# Design review of a minibinder against ferrous iron transport protein A

Target, bacterial ferrous iron transport protein A: MPTLRDLDPGDRGTVTGYVADDPPGRLLEMGLLPGTLVEVVRRAPLGDPIDLKIRGFHLSIRKHEAAAILVERVPAS

Starting design, a 90-residue minibinder: GPPEEEVELNGKTYKGVVPIEDAVDDLDEDYSEKELKKIAKLQRKWLEKVFKDILKEKEYKDYDLKLKFGKGKDKKDYFKAVIIATLKEQ

This is the structural model for those sequences.
């Protein structure tokens, strides 16, 4: 099942859930909730952190956090 | 609005920011100090590019933006940074 970490720069995905039933509260507070559209903008040279956009605003997350977020890929617009 | 989180850099706490932590704090390999400094420089340059892009985006037009670099609480944090977005006053 794809996770947010599996997306490449330019890809978009809709959050569908979390790998664990108890996601870190940070992810919830930052708005990475089921139904949220997320765009991967770029990755740092070592692949971490990952620059995301949600609702037009940037959020950076660690790759281990991205691996905990399940997504459904969507076509790029 | 932009996500808000508390971040500590160089002993100071900032809020109302876009937190961007570098990946260098996860490095526990046999890198020399010189190699770690090179990696941190690459991460800084990448983050400066991110910051420049954010400055151009209409979603941030009502915000004053600052990019700050420093160390976190852990000595293994060779590079840590935060973008601070403060809503403009009229």
């Amino acid at each position: 099942m794809p996770t947010l970490r599996d997306l490449d720069p330019g890809d978009r995905g809709t959050v569908t859930g979390y790998v664990a039933d108890d996601p870190p509260g940070r992810l919830l507070e930052m708005g990475l909730l089921p139904g949220t559209l997320v765009e991967v903008v770029r990755r740092a040279p070592l692949g971490d952190p990952i620059d995301l956009k949600i609702r037009g605003f940037h959020l950076s997350i660690r790759k281990h956090e991205a691996a905990a977020i399940l997504v459904e890929r969507v076509p790029a617009s | 609005g932009p996500p808000e989180e508390e971040v500590e850099l160089n002993g100071k706490t900032y809020k109302g920011v876009v937190p961007i932590e570098d990946a260098v704090d996860d490095l526990d390999e046999d890198y020399s100090e010189k190699e770690l400094k090179k990696i941190a420089k690459l991460q800084r340059k990448w983050l400066e590019k991110v910051f420049k892009d954010i400055l151009k985006e209409k979603e941030y037009k009502d915000y004053d933006l600052k990019l700050k670099f420093g160390k976190g609480k852990d000595k293994k944090d060779y590079f840590k940074a935060v973008i601070i977005a403060t809503l403009k006053e009229q």

The site spans the target's loop from Ala44 to Pro49, its strand from Phe57 to Ser60, and a helix carrying Arg26 and Met30. The binder's first helix lies against the loop, with binder Trp46 resting on target Arg42 through Pro45, while binder loops and the second strand meet the target strand. Acidic binder residues pair with target Arg26, Arg42 and Arg62. All structures and binding effects described here, however believable, are computed rather than measured. Mutations always refer to the binder.

1. Asp25Ser/Glu59Arg changes two loop residues: Asp25 forms a salt bridge with target Arg62, and Glu59 lies against target Gly56 and Phe57. The design ranks far lower than the start. No reliable complex is predicted, perhaps because removing two acids and adding an arginine suits this basic site poorly.

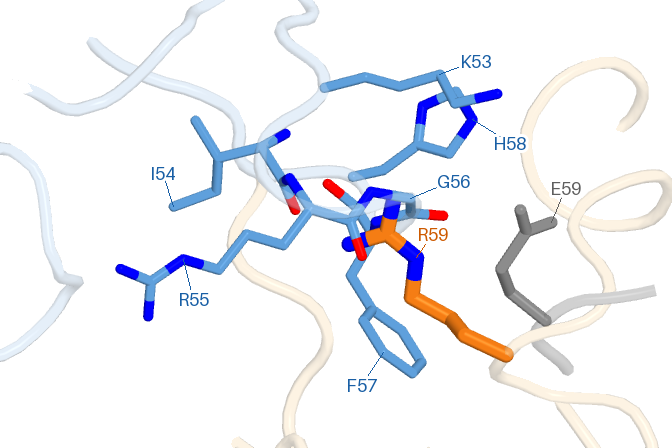
Glu59Arg near target Lys53, Gly56 and Phe57, with the old side chain in gray, the new one in orange and target residues in blue. These views use one predicted model apiece and draw its polar contacts as dashes; a bond that most other predictions lack is treated as absent in the text.

2. Asp26Trp/Tyr60Asn replaces an aspartate that pairs with target Arg62 close to the like-charged target Asp48, and a tyrosine that rests on target Phe57 and hydrogen-bonds to the target His58 backbone. The predicted effect is strongly negative. The binder finds no dependable placement, and either the lost charge pair or the lost tyrosine contacts could be responsible.

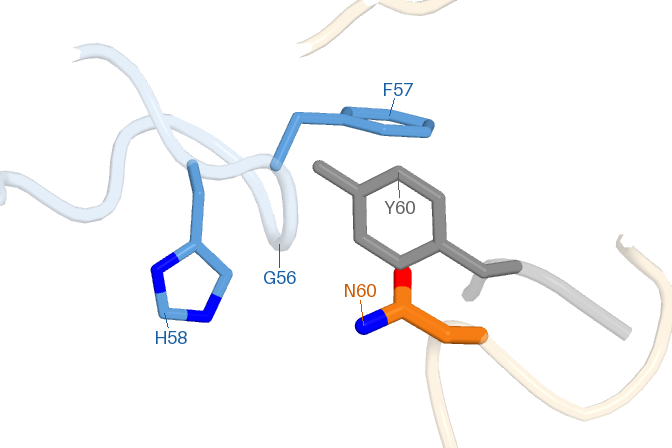
Tyr60Asn beside target Gly56, Phe57 and His58.

3. Glu21Asp/Asp22Met alters two second-strand residues that only graze target Pro49 and Arg62, with Glu21 also near target Ser60. This design ranks higher and becomes the running best. Binder Met22 settles against target Asp48, Pro49 and Arg62, while Asp21 stays peripheral; binder Pro3 and Val18 gain contact with target Phe57 and His58, respectively. Methionine plausibly adds nonpolar contact and removes a negative charge near target Asp48, although neither mutation is tested alone.

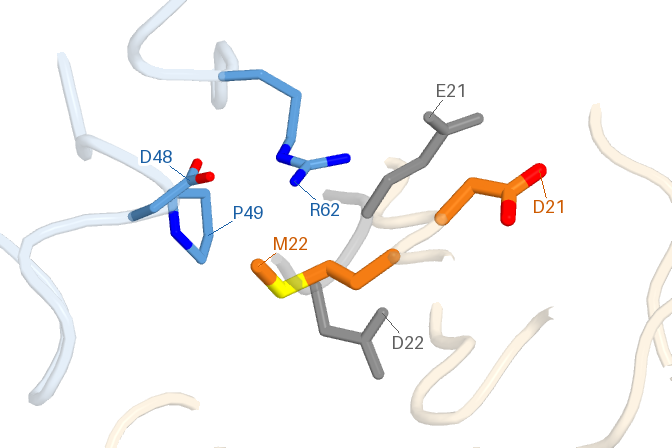
Glu21Asp/Asp22Met with target Asp48, Pro49 and Arg62.

4. Val24Leu/Ile54Phe enlarges a loop valine with no lasting target contact and a helix isoleucine that touches target His58. The pair is predicted to diminish binding sharply. No convincing complex emerges, and position 54 is the likelier cause because it sits in the interface.

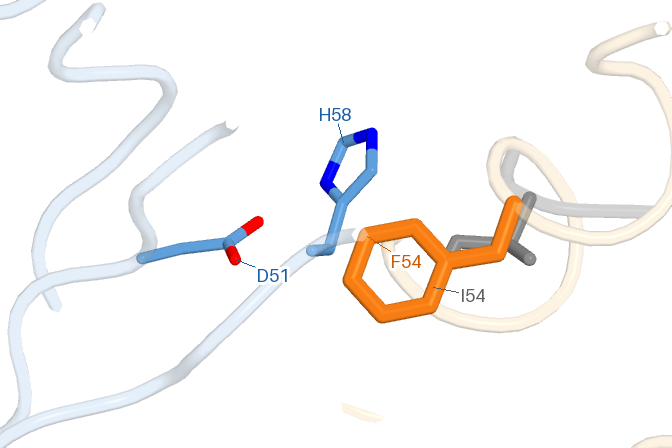
Ile54Phe near target Asp51 and His58.

5. Ile54Phe alone changes the same contact with target His58. It ranks far below the running best, again without a reliable placement. Phenylalanine is therefore enough to cause the loss in this background, possibly because its ring fits poorly as the binder is currently seated.

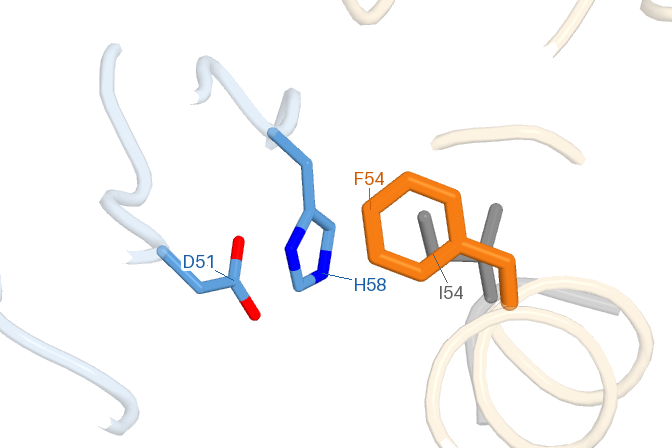
The single mutation Ile54Phe with target Asp51 and His58.

6. Glu5Tyr/Glu57Asp replaces a first-strand glutamate that pairs with target Arg26 and touches target Met30, and shortens a loop glutamate hydrogen-bonded to target His58. The result is a much lower rank. The binder docks differently, with Tyr5 brushing target Pro45 and Asp57 pairing with target Arg62 near target Asp48. The original orientation may depend on the charge at position 5, the reach at position 57, or both.

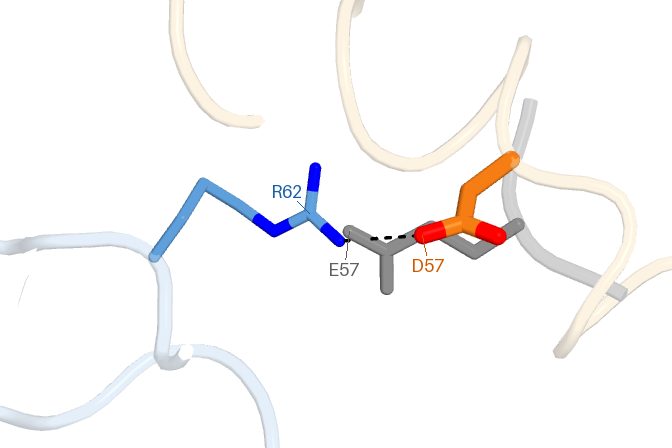
Glu57Asp with target Arg62.

7. Val50Arg/Tyr60Leu changes a helix valine lying against target Arg42 and the tyrosine that engages target Phe57 and His58. Predicted binding is greatly diminished, and no bound arrangement is trustworthy. The new arginine would likely repel target Arg42, and leucine cannot supply tyrosine's side-chain hydrogen bond.

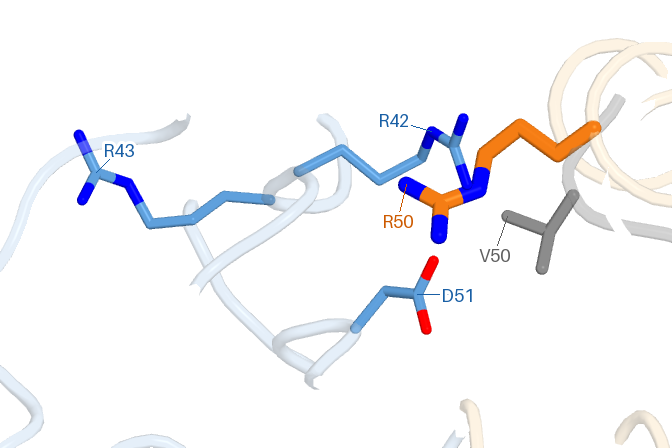
Val50Arg near target Arg42, Arg43 and Asp51.

8. Pro19Leu/Ile54Phe replaces a second-strand proline that skims target Arg26 and Ser60, together with the isoleucine on target His58. The predicted effect is positive, and both mutations join the running best. Binder Leu19 makes a backbone-to-backbone hydrogen bond with target Ser60, and Phe54 rests on target His58. Binder Ile20 now meets target Asp51, Glu59 pairs with target Lys53, and Tyr63 reaches target Phe57. The contacts that binder Pro3 and Val18 gained earlier disappear, as does the bond from Gln43 to the target Asp48 backbone. Only Pro19Leu separates this design from design 5, so it accounts for the rescue. Proline lacks a backbone NH, and supplying one probably lets the strands pair in a way that accommodates phenylalanine.

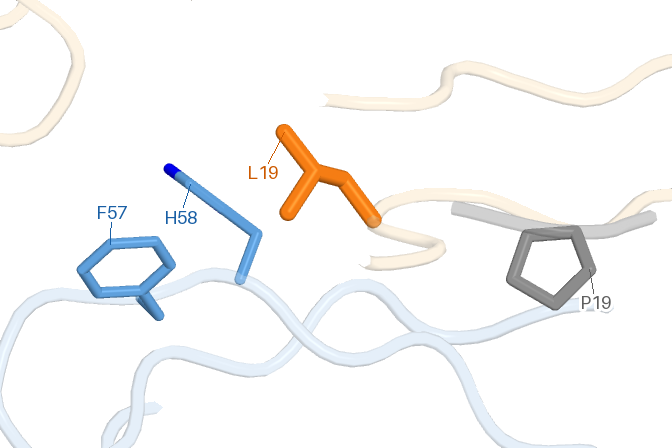
Pro19Leu near target Phe57 and His58.

9. Ala23Ser/Phe54Leu alters a strand alanine at the fringe of target Arg62 and the ring on target His58. The rank is essentially unchanged, so the running best stays. Binder Ser23 makes no lasting contact, while Leu54 still meets target His58, suggesting that position 54 need not be aromatic.

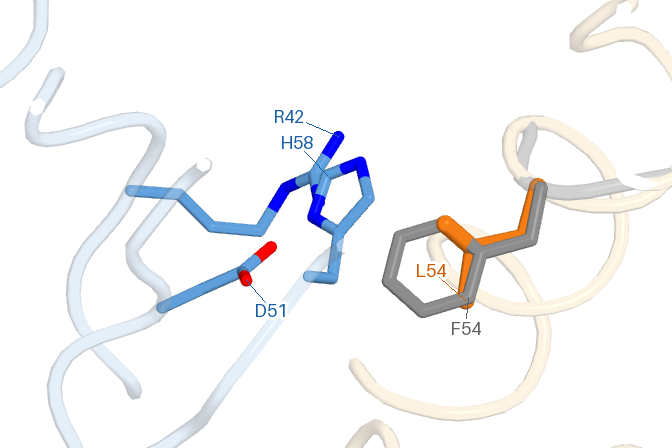
Phe54Leu with target Arg42, Asp51 and His58.

10. Leu19Ala/Leu42Val trims the leucine bonded to the target Ser60 backbone and a helix leucine on target Pro45. This design ranks far lower. The binder adopts another orientation, with Ala19 barely reaching target Ala44 and Pro49, and Val42 on target Met30. Alanine retains a backbone NH, so the likely problem is lost side-chain bulk or poorer strand or helix preference at either position.

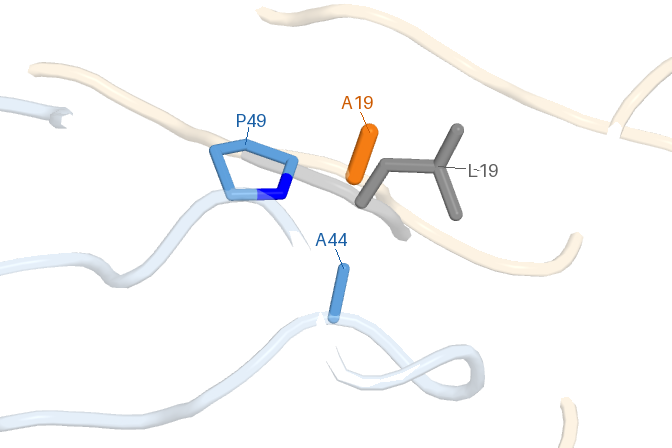
Leu19Ala with target Ala44 and Pro49.

11. Pro2Glu changes a loop proline near the binder's N-terminus that lies on target Phe57. The mutation is predicted to diminish binding severely, leaving no well-defined complex. A flexible, charged side chain is probably a poor substitute for a rigid, nonpolar ring against phenylalanine.

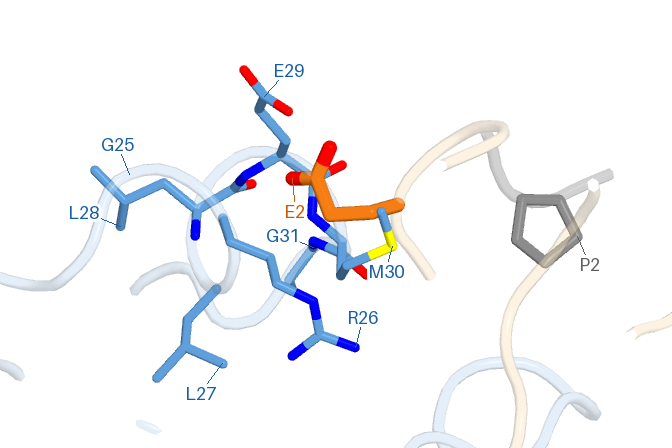
Pro2Glu near target Arg26, Glu29 and Met30.

12. Val24Leu alone enlarges the loop residue that has no persistent target contact. It ranks higher and is carried forward. Binder Leu24 just reaches target Leu46, and binder Gln43 gains contact with target Pro45. Such light contacts explain the gain only partly; leucine may help seat the binder around the target loop.

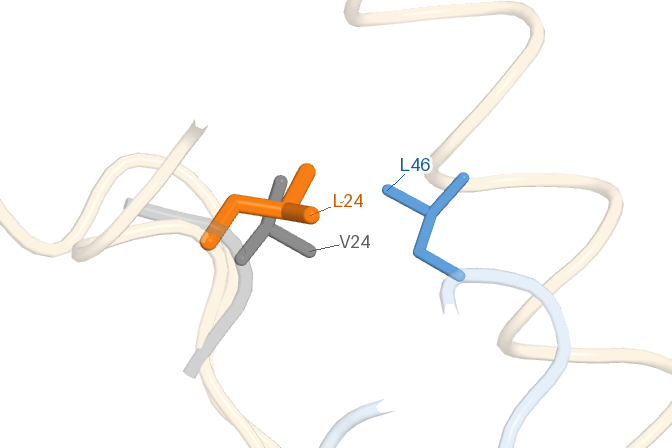
Val24Leu beside target Leu46.

13. Pro2Ala/Ile20Met replaces the proline on target Phe57 and a strand isoleucine against target Asp51. A large negative effect is predicted, with no reliable docking. Losing the proline may suffice, in keeping with design 11, though giving up a strand-favoring isoleucine could also contribute.

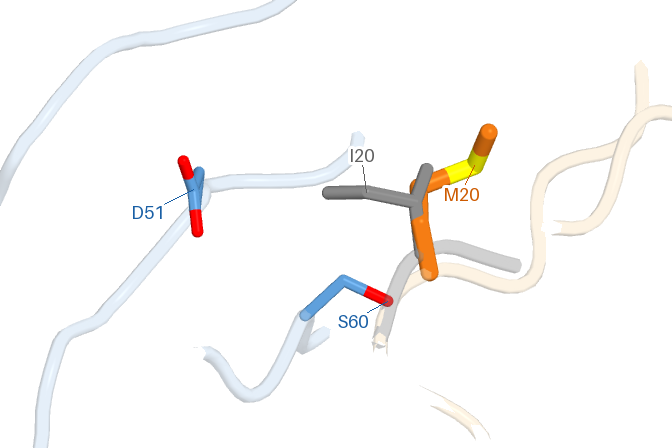
Ile20Met with target Asp51 and Ser60.

14. Phe54Leu/Glu59Leu changes the ring on target His58 and the glutamate that pairs with target Lys53 and touches target Gly56. The design ranks much lower. Binder Leu54 keeps its contact, and Leu59 lies against target Gly56 and Phe57 but cannot form the salt bridge. Since Phe54Leu is tolerated in design 9, Glu59Leu is the likelier cause.

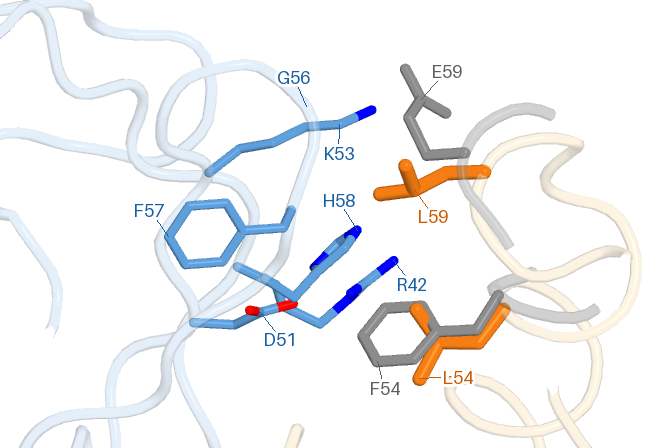
Phe54Leu/Glu59Leu with target Lys53, Gly56, Phe57 and His58.

15. Asp25Tyr replaces the loop aspartate paired with target Arg62. Predicted binding diminishes steeply. Binder Tyr25 finds no stable partner and the binder shifts, parting its Asp28 from target Lys63, its Gln43 from target Pro45 and its Glu57 from target Lys53. The original salt bridge appears to help hold the wider interface in register.

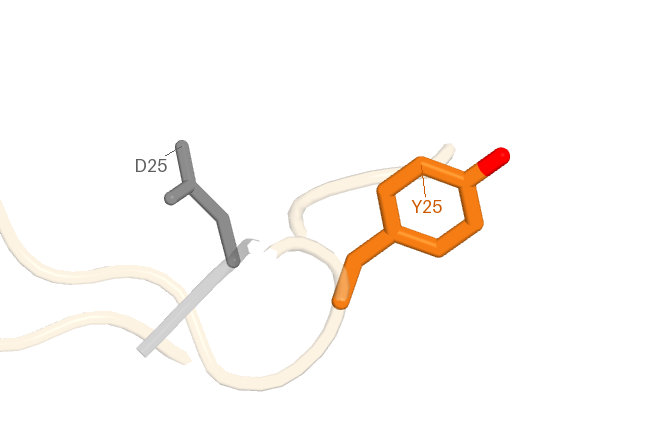
Asp25Tyr, with no target residue close enough to be drawn.

16. Gln43Asn shortens a helix side chain resting on target Pro45. The predicted effect is strongly negative. Binder Asn43 only grazes target Ala44 and Pro45, and the shifted binder loses the salt bridges from Glu5 to target Arg26 and from Asp25 to target Arg62. With the amide retained, glutamine's length or greater helix preference is probably what matters.

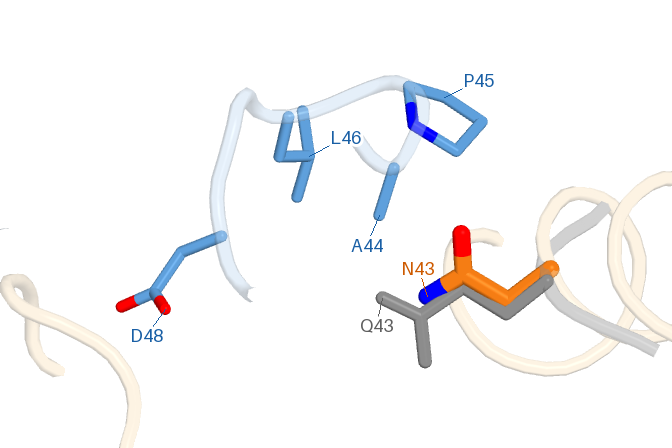
Gln43Asn with target Ala44, Pro45, Leu46 and Asp48.

17. Pro3Ser/Asp53Asn changes a loop proline on target Met30 and a helix aspartate paired with target Arg42. The pair ranks far below the running best and yields no credible complex. It presumably sacrifices both a nonpolar contact and a charge pair, whose shares cannot be separated.

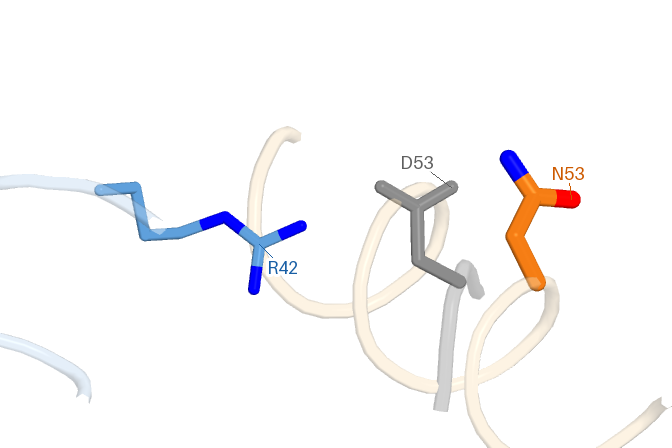
Asp53Asn beside target Arg42.

18. Glu59Thr/Tyr60Leu replaces the glutamate paired with target Lys53 and the tyrosine that lies on target Phe57 and His58 and bonds to the latter's backbone. This design ranks lower. Binder Thr59 skims target Gly56, and Leu60 has no steady partner. Binder Asp26 gains a backbone hydrogen bond to target Lys63, but Leu19 loses its bond to target Ser60, Ile20 leaves target Asp51, and Glu57 no longer pairs with target Lys53. This loop may therefore help support the strand pairing.

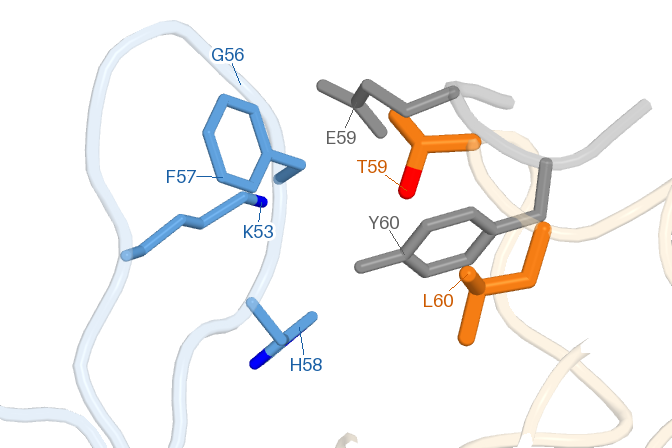
Glu59Thr/Tyr60Leu with target Lys53, Gly56, Phe57 and His58.

The overall best is design 12, which carries Pro19Leu/Glu21Asp/Asp22Met/Val24Leu/Ile54Phe. It ranks far higher than the start, and its interface is predicted with confidence.

Final sequence: GPPEEEVELNGKTYKGVVLIDMALDDLDEDYSEKELKKIAKLQRKWLEKVFKDFLKEKEYKDYDLKLKFGKGKDKKDYFKAVIIATLKEQ

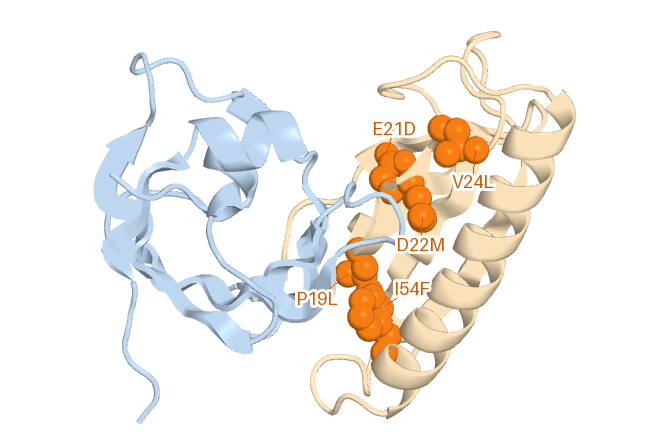
The whole final complex, with the target in pale blue, the binder in pale orange and side chains that differ from the start as orange spheres.

The predictions favor a binder that pairs with the target strand and covers the neighboring loop with largely nonpolar side chains. On the binder's second strand, that means leucine at 19, with its backbone free to bond to target Ser60, isoleucine at 20, and methionine at 22 against target Ala44 and Pro49, followed by leucine at 24. Binder Ile39, Leu42, Gln43, Trp46 and Val50 cover target Arg42 through Leu46. Binder Pro2, Tyr60 and Tyr63 gather around target Phe57, and binder Pro3 meets target Met30. Once Leu19 is present, either phenylalanine or leucine at 54 appears to suit target His58.

Around these contacts, the predictions favor acidic binder residues: Glu5 for target Arg26, Asp25 for target Arg62, Asp28 for target Lys63, Asp53 for target Arg42, and Glu57 and Glu59 for target Lys53. Single mutations argue against glutamate at 2, tyrosine at 25, asparagine at 43, and phenylalanine at 54 while proline remains at 19. With less certainty, paired mutations argue against adding arginine near the target's basic residues, removing the acids that face them, trimming the interface leucines, or replacing binder Tyr60.